# Reading antibody mutations against a helix-turn-helix domain protein

The surface this antibody covers on its target, a helix-turn-helix domain protein, is built from short helices and the loops between them. It includes glutamates, arginines, a histidine and a tyrosine, along with small polar and hydrophobic side chains.

Target sequence: MRKASENIRAILAENIRNFRHKKNFSQEELAEKCGLHRTYIGSVERGERNVTLSTLEVLASTLGVSVPELLSKDARP

The binder is an antibody Fv, a pair of heavy and light variable domains.

Starting sequences: VH: QVQLVQSGAEVKKPGASVKVSCKASGYTFTFYYIHWVRQAPGQGLEWMGYIDPEDGSTKYAQNFQDRVTMTRDTSISTAYMELSRLRSDDTAVYYCARTFGPEKTTVGMAYWGQGTTVTVSS VL: DIVMSQSPSSLSASVGDRVTITCKSSQSLLYEEYDDNALAWYQQKPGKSPKLLINWASERASGVPDRFSGSGSGTDFTLTISSLQPEDFATYYCQQSLKGTTFGQGTKLEIK

Backbone model:
């Protein structure tokens, strides 16, 4: 699998963190709601993970946002 | 409200085939693997295989490799398991189950169909 | 294939007892990416579909009471019910998903 660039991973990391905080979810709570390992969100928020499109759609749905919002530089919770 | 609703009970003779359906709702069908698990009367759970509904790829347990076919129809969010050359020891309840999460390596099956009883009698 | 062995095959216990069920795999279930074990526990009552209790060896699924806990690593795993309730009589299964999927043979728990 090809890796996404550091820039897009950093954008995703920041947006996941911001939208998660808006929902008052811990990293582990968000992971559980998405069916992901409890360490998954932490690794995404550190820019360390190459997220699949299906997993990205599950994250967006769980956070109540769209996939474009998760990938936008200007996204705000 | 993830739901997996299976087709009704079947009675078959040895040598026949059975095809069990599993209709999914409440989530995006192509994002999660569907597993098939059976349970003979008074026995434990026996894994038969899985299908990735996205591309239709499958993995079958060795004991079923030559008799089972798993398919899906993404247009109606339905998975199918067909078992051929039935024997009396194929009498069991057959379950479909969805993985907890979207990853291939997800541990645990969080959502189960109600089960389909298949009886194979001479 | 990874073989899963449960013990005991059956047991009887009283309400309030602490109950321990063990599961042993023929190979380590460590999934290195997460440094965690690819093992789940299920409860099944007669005539019903299995219910996921524990994921990743120790993570209780949503809605599962605190009296259920999972522990262990590598090849040796334990499901513990800290104070048995009447509704806990059931058959319990462990399941690995590191290489394909394999269930243990089950442990039937009867309440005295």
């Amino acid at each position: 699998m090809r890796k996404a660039s550091e820039n897009i991973r950093a954008i995703l990391a920041e947006n996941i963190r911001n939208f998660r905080h808006k929902k008052n979810f811990s990293q582990e709570e968000l992971a559980e709601k998405c069916g992901l390992h409890r360490t998954y969100i932490g690794s995404v928020e550190r820019g360390e993970r190459n997220v699949t499109l299906s997993t990205l759609e599950v994250l967006a749905s769980t956070l109540g946002v769209s996939v474009p919002e998760l990938l936008s530089k200007d996204a705000r919770p | 409200q993830v739901q997996l609703v299976q087709s009704g009970a079947e009675v078959k003779k040895p040598g026949a085939s059975v095809k069990v359906s599993c209709k999914a709702s409440g989530y995006t069908f192509t994002f999660y693997y569907i597993h098939w698990v059976r349970q003979a009367p008074g026995q434990g759970l026996e894994w038969m295989g899985y299908i990735d509904p996205e591309d239709g790829s499958t993995k079958y347990a060795q004991n079923f490799q030559d008799r089972v076919t798993m398919t899906r129809d993404t247009s109606i969010s339905t998975a199918y398991m067909e078992l051929s050359r039935l024997r009396s020891d194929d009498t069991a309840v057959y379950y479909c189950a969805r993985t907890f999460g979207p990853e291939k390596t997800t541990v645990g099956m969080a959502y189960w169909g109600q089960g389909t009883t298949v009886t194979v009698s001479s | 294939d990874i073989v899963m062995s449960q013990s005991p095959s059956s047991l009887s216990a009283s309400v309030g007892d602490r109950v321990t069920i063990t599961c042993k795999s023929s190979q380590s279930l460590l999934y290195e990416e997460y440094d965690d074990n690819a093992l789940a526990w299920y409860q099944q009552k007669p005539g019903k579909s299995p219910k996921l209790l524990i994921n990743w060896a120790s993570e209780r699924a949503s809605g599962v009471p605190d009296r259920f806990s999972g522990s262990g690593s590598g090849t040796d795993f334990t499901l513990t019910i800290s104070s048995l309730q009447p509704e806990d009589f059931a058959t319990y299964y462990c399941q690995q998903s590191l290489k394909g999927t394999t269930f243990g043979q089950g442990t039937k728990l009867e309440i005295k």

All structures here are computed, and every change in binding is a prediction rather than a measurement. Binder residues carry the prefix H: or L: for the heavy or light chain and are numbered sequentially along each chain. Residues without a prefix, such as histidine H37, belong to the target. Each mutant is made from, and compared with, the parent, meaning the best design so far.

## H:E103R

What happens when a glutamate in CDR-H3 becomes arginine? The mutation is predicted to weaken binding. H:E103 rests against L36, whereas the arginine mutant cannot be placed reliably. The longer side chain or the reversed charge may be responsible, but the model does not say which.

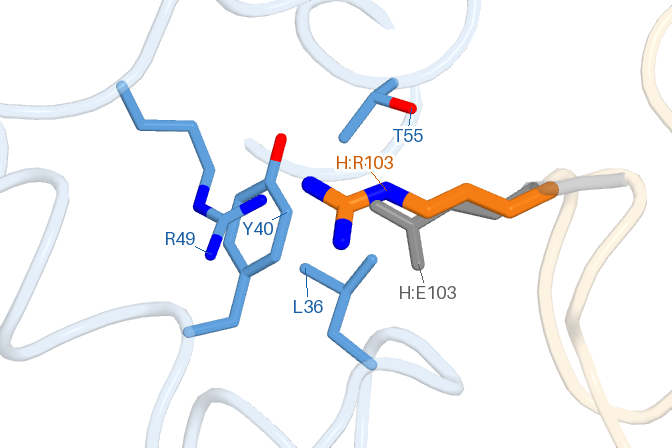
H:E103R laid onto the parent's pose, with the old side chain gray, the new one orange and target residues L36, Y40, R49 and T55 blue. Here and below, any dashes link polar atoms that lie close in one sampled model; the text goes by what most predictions agree on, which may be fewer bonds.

## L:D36S

How does serine fare in place of this CDR-L1 aspartate? It brings a predicted loss. L:D36 lies against H37, hydrogen-bonds to it and forms a salt bridge with R38. The mutant's placement is uncertain, but a neutral serine cannot form that salt bridge, which is a plausible cost.

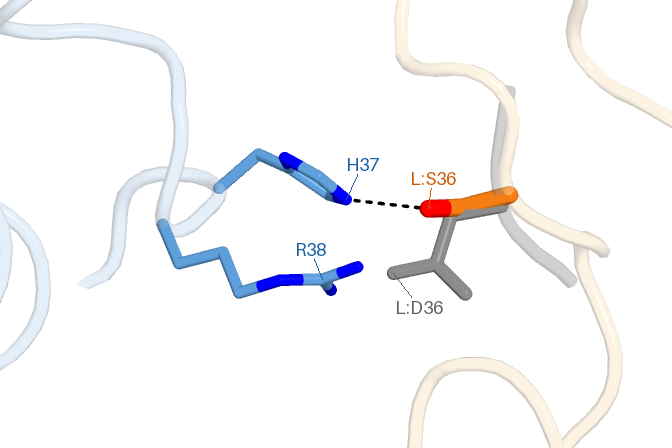
L:D36S with target residues H37 and R38.

## L:Y34F

What does removing the hydroxyl from this CDR-L1 tyrosine do? Predicted binding stays about the same, and the parent is kept. Phenylalanine touches H37, Y40 and R49 just as tyrosine does, while H:E103 gains a hydrogen bond to Y40. The ring appears to be the useful part.

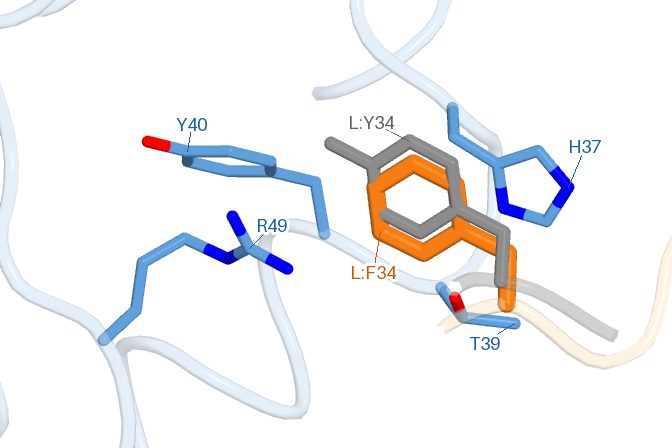
L:Y34F with target residues H37, T39, Y40 and R49.

## H:F31R

Does arginine suit this CDR-H1 position better than phenylalanine? No, it is predicted to weaken binding. H:F31 leans on E57 and V58. Although arginine could in principle pair with E57, the mutant yields no dependable arrangement, so a nearby opposite charge is no guarantee of a fit.

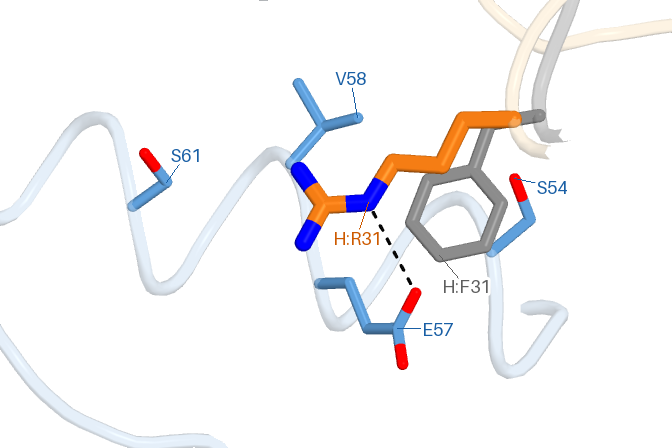
H:F31R with target residues S54, E57, V58 and S61.

## H:F31N

What about asparagine at the same position? This mutation is predicted to strengthen binding, and the mutant becomes the parent. In place of the ring's contacts with E57 and V58, asparagine sits against S54 and hydrogen-bonds to S54 and E57. Neighboring H:Y32 now covers V58. A small amide probably matches this partly polar helix face better than a hydrophobic ring.

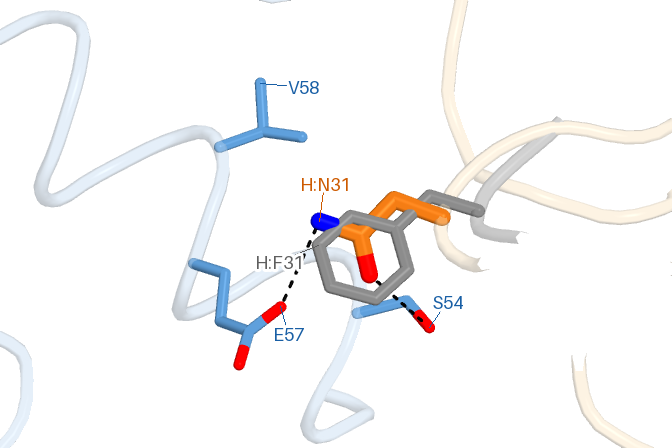
H:F31N with target residues S54, E57 and V58.

## L:E33R

How does the interface respond to a charge reversal in CDR-L1? The result is a predicted loss. L:E33 forms a salt bridge with R49, and the mutation puts a positive charge beside that same arginine. Trading attraction for repulsion is the likely cause, and a new contact between H:N31 and V58 does not make up for it.

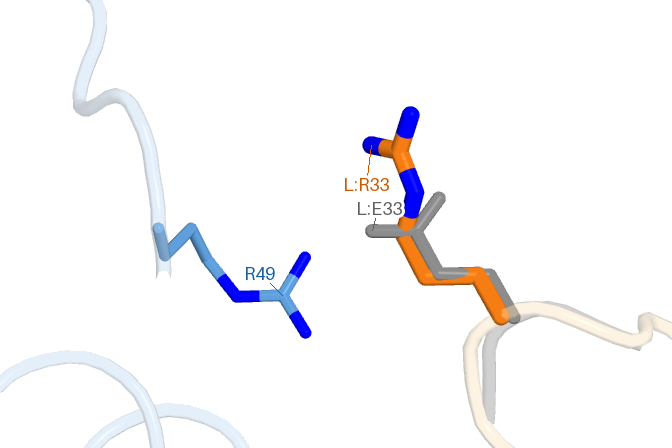
L:E33R with target residue R49.

## H:N31D

What if the CDR-H1 asparagine becomes aspartate? Predicted binding is essentially unchanged, so asparagine stays. Aspartate keeps the hydrogen bond to S54 and touches S54, E57 and V58, but it loses the hydrogen bond to E57 and brings a like charge near it. The broader contact may offset the repulsion.

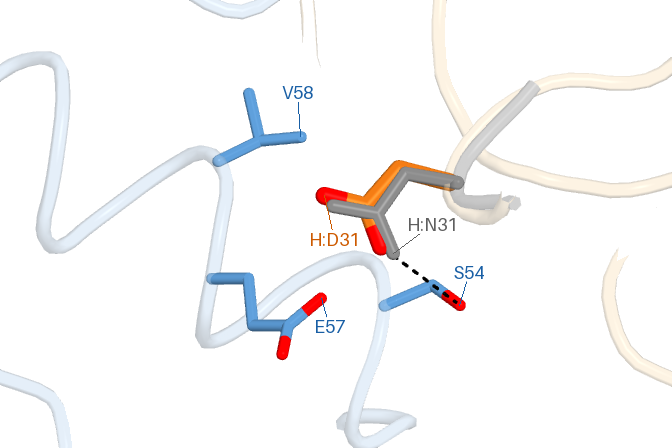
H:N31D with target residues S54, E57 and V58.

## L:D36W

What comes of exchanging the CDR-L1 aspartate for tryptophan? A large predicted loss follows. The parent's aspartate engages H37 and R38, while the mutant has no trustworthy bound structure. Tryptophan removes the charge, as serine does, and its bulk may explain the heavier penalty.

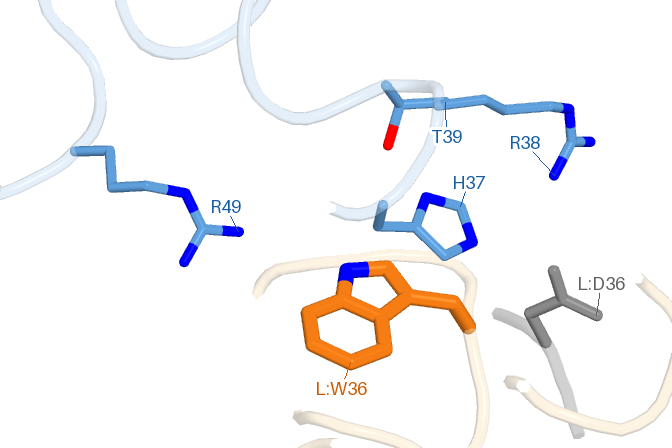
L:D36W with target residues H37, R38, T39 and R49.

## L:A61K

Does lysine in place of a CDR-L2 alanine make a difference? It gives a predicted gain and is carried forward. Alanine has no lasting contact with the target, and lysine only grazes E32. Meanwhile, L:S62 gains a backbone hydrogen bond to E32, and H:N31 loses its hydrogen bond to S54. Attraction between lysine and the acidic E32 is a reasonable explanation, though the direct contact is faint.

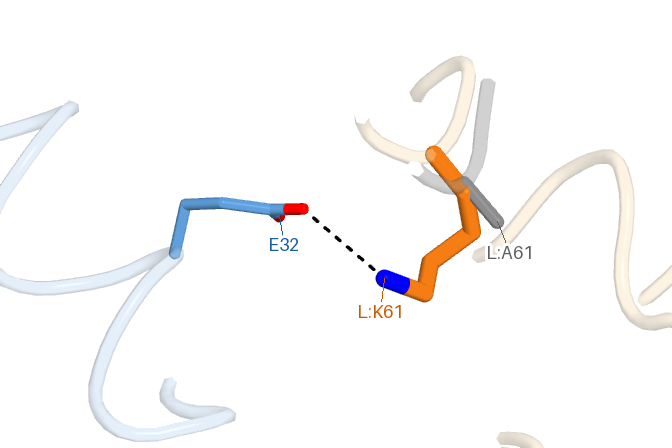
L:A61K with target residue E32.

## L:E59N

What happens when a nearby CDR-L2 glutamate becomes asparagine? The change is predicted to strengthen binding, making this mutant the new parent. Glutamate lies against R38 and forms a salt bridge with it, whereas asparagine hydrogen-bonds to E32. The bond from H:N31 to S54 returns, and the backbone bond between L:S62 and E32 disappears. Removing a negative charge near E32 may be worth more than the salt bridge.

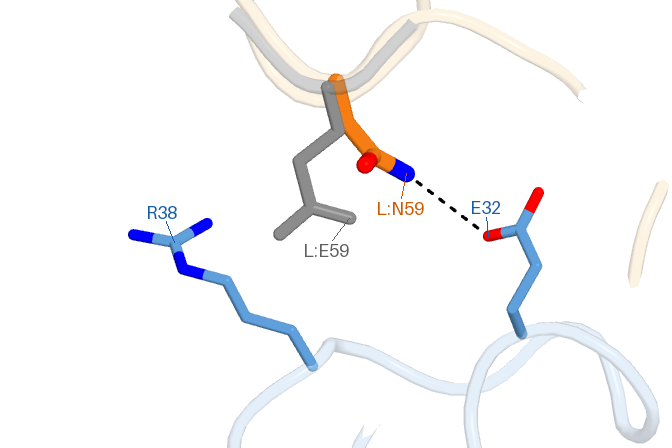
L:E59N with target residues E32 and R38.

## L:D36W with L:E59N/L:A61K

How does tryptophan at L:36 fare now that the parent carries both CDR-L2 mutations? It is predicted to weaken binding greatly. Tryptophan still touches H37, but the aspartate's hydrogen bond to H37 and salt bridge with R38 are gone. L:E33 also loses its salt bridge with R49, L:Y34 its contact with H37 and L:N59 its hydrogen bond to E32, although L:W56 gains contact with target L36. The large ring seems to unsettle its whole neighborhood.

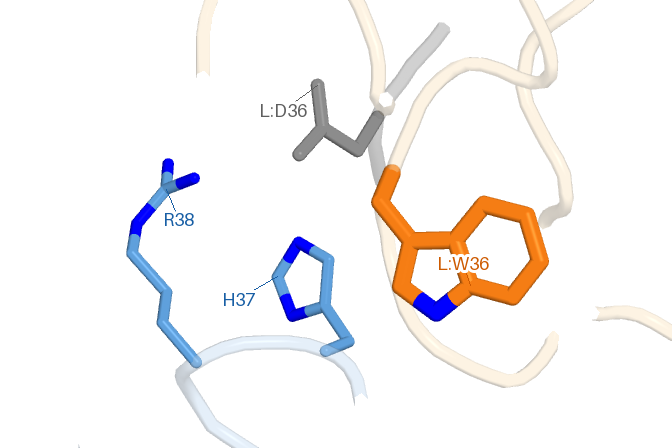
L:D36W with target residues H37 and R38.

## H:G101L

What does leucine do in place of a CDR-H3 glycine? It causes a large predicted loss. Glycine just brushes C34 and G35, while leucine makes no consistent contact and the binder shifts. H:F100 picks up L36, T55 and V58, but H:N31 loses its hold on S54 and its hydrogen bond to E57. The loop probably needs glycine's small size or backbone freedom.

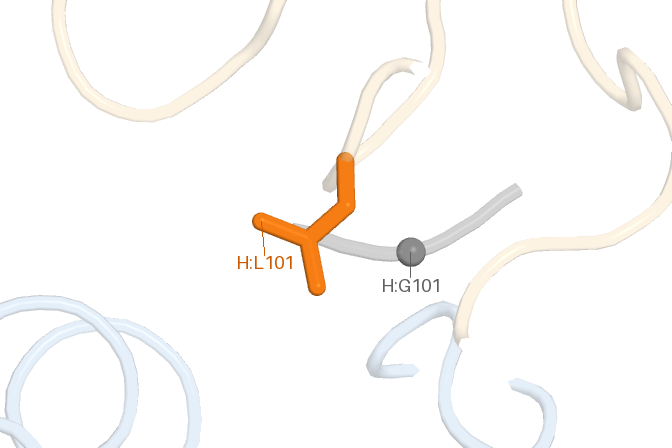
H:G101L, with the parent laid onto the mutant's pose.

## H:N31Y

How does tyrosine compare with asparagine in CDR-H1? It is predicted to weaken binding. Tyrosine keeps a hydrogen bond to E57 and lies against E57 and V58, but it gives up S54, and H:Y32 loses contact with V58. Together with the other variants here, this suggests a preference for a short polar side chain.

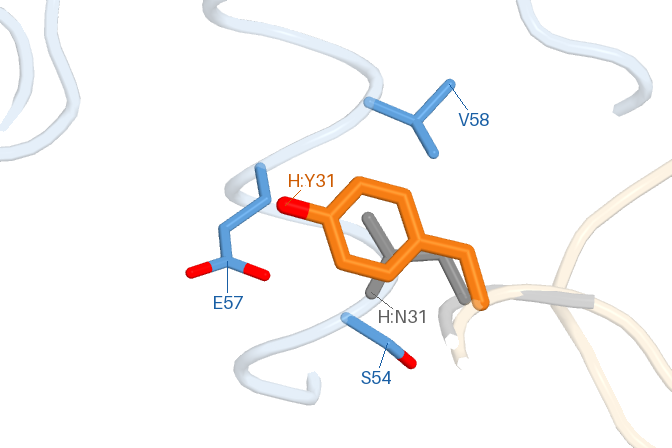
H:N31Y with target residues S54, E57 and V58.

## H:T28H

What follows when a CDR-H1 threonine becomes histidine? There is no clear predicted change, and threonine is retained. It only skims E57, and histidine finds no stable partner, as might be expected at the rim of an interface. Elsewhere, L:Y34 loses a hydrogen bond that it makes to R49 in this parent, at no apparent cost.

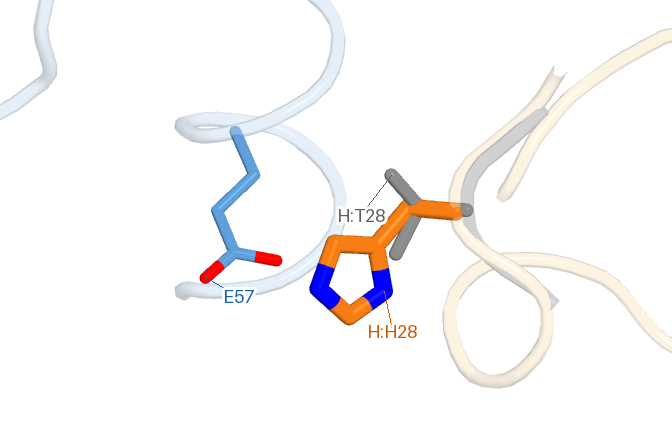
H:T28H with target residue E57.

## L:D36Y

What is the effect of tyrosine in place of L:D36? The predicted loss is large. The mutant cannot be positioned with confidence, so it is unclear what, if anything, replaces the aspartate's bonds to H37 and R38. As with tryptophan, lost charge combined with added bulk is a likely reason.

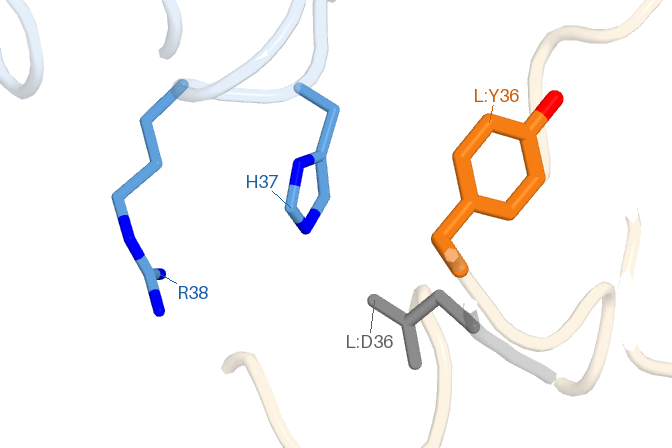
L:D36Y with target residues H37 and R38.

## L:Y34F with H:F31N/L:E59N/L:A61K

Does phenylalanine at L:34 behave differently in the current parent? No, predicted binding is again about level, and tyrosine stays. Here tyrosine touches H37 and R49 and hydrogen-bonds to R49. Phenylalanine gives up that bond but contacts H37, Y40 and R49, so the hydroxyl still looks dispensable.

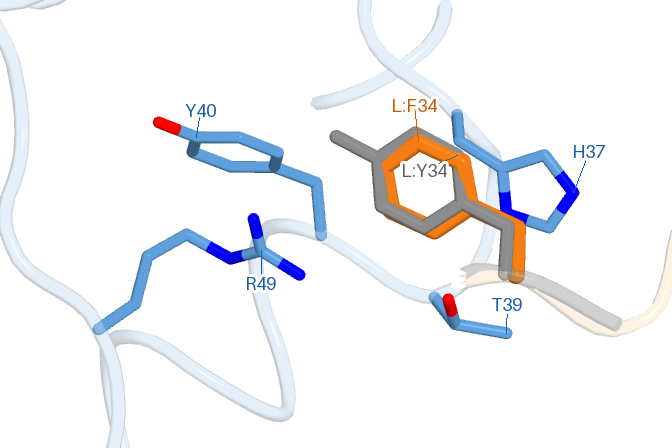
L:Y34F with target residues H37, T39, Y40 and R49.

## L:S62R

What does another positive charge in CDR-L2 do, with arginine replacing serine? Predicted binding hardly moves, and the parent stands. Both side chains make only glancing contact with E32. The added charge may be too loosely placed to help, or redundant beside L:K61.

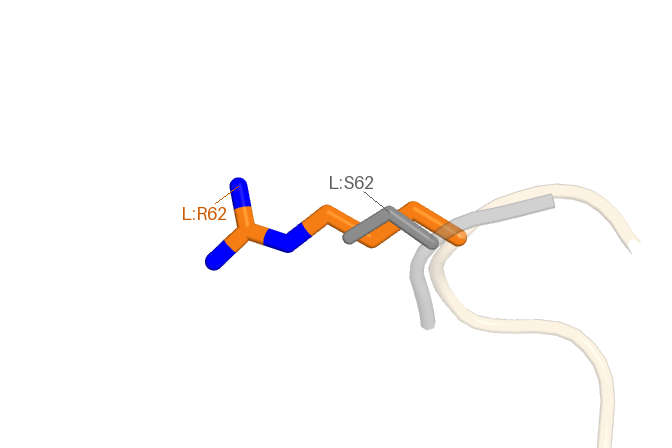
A close-up of L:S62R.

## L:N59S

What if the CDR-L2 asparagine shrinks to serine? The prediction is about even, so asparagine remains. Its hydrogen bond to E32 gives way to a marginal contact. Since serine does about as well, the predicted gain from L:E59N probably owes more to removing glutamate than to adding that bond.

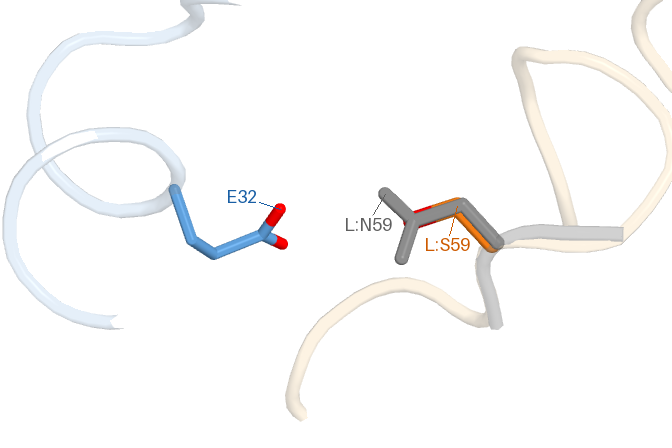
L:N59S with target residue E32.

## H:F31N/L:E59N/L:A61K

The best design in the series carries H:F31N/L:E59N/L:A61K. It shows a large predicted gain over the start, and its modelled interface is moderately confident.

Final sequences: VH: QVQLVQSGAEVKKPGASVKVSCKASGYTFTNYYIHWVRQAPGQGLEWMGYIDPEDGSTKYAQNFQDRVTMTRDTSISTAYMELSRLRSDDTAVYYCARTFGPEKTTVGMAYWGQGTTVTVSS VL: DIVMSQSPSSLSASVGDRVTITCKSSQSLLYEEYDDNALAWYQQKPGKSPKLLINWASNRKSGVPDRFSGSGSGTDFTLTISSLQPEDFATYYCQQSLKGTTFGQGTKLEIK

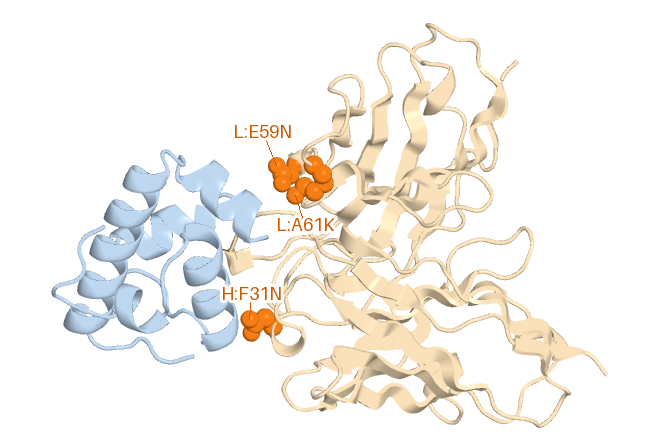
The whole final complex, with the target pale blue, the binder pale orange and the side chains of H:F31N/L:E59N/L:A61K as orange spheres.

## What this target wants from a binder

Around H37, R38 and R49, the predictions favor acidic and aromatic side chains. L:D36 pairs with R38 and hydrogen-bonds to H37, and L:E33 pairs with R49. Either tyrosine or phenylalanine serves at L:34, which shares H37 with L:W56.

Near E32 the charge preference reverses. The predictions favor a small neutral polar residue at L:59 and lysine at L:61, which forms a salt bridge with E32 in the final model.

On the heavy chain, they favor asparagine or aspartate at H:31, facing S54 and E57, along with glycine at H:101 and glutamate at H:103, which hydrogen-bonds to Y40 and T55. H:Y32 covers V58, H:F100 meets E32 and G35, and H:P102 sits against L36, T55 and V58, though none of these three is varied here.

The changes to avoid, going by the predictions, are replacing L:D36, especially with a large ring, putting leucine at H:101, placing a bulky side chain at H:31, and reversing the charge at L:33 or H:103.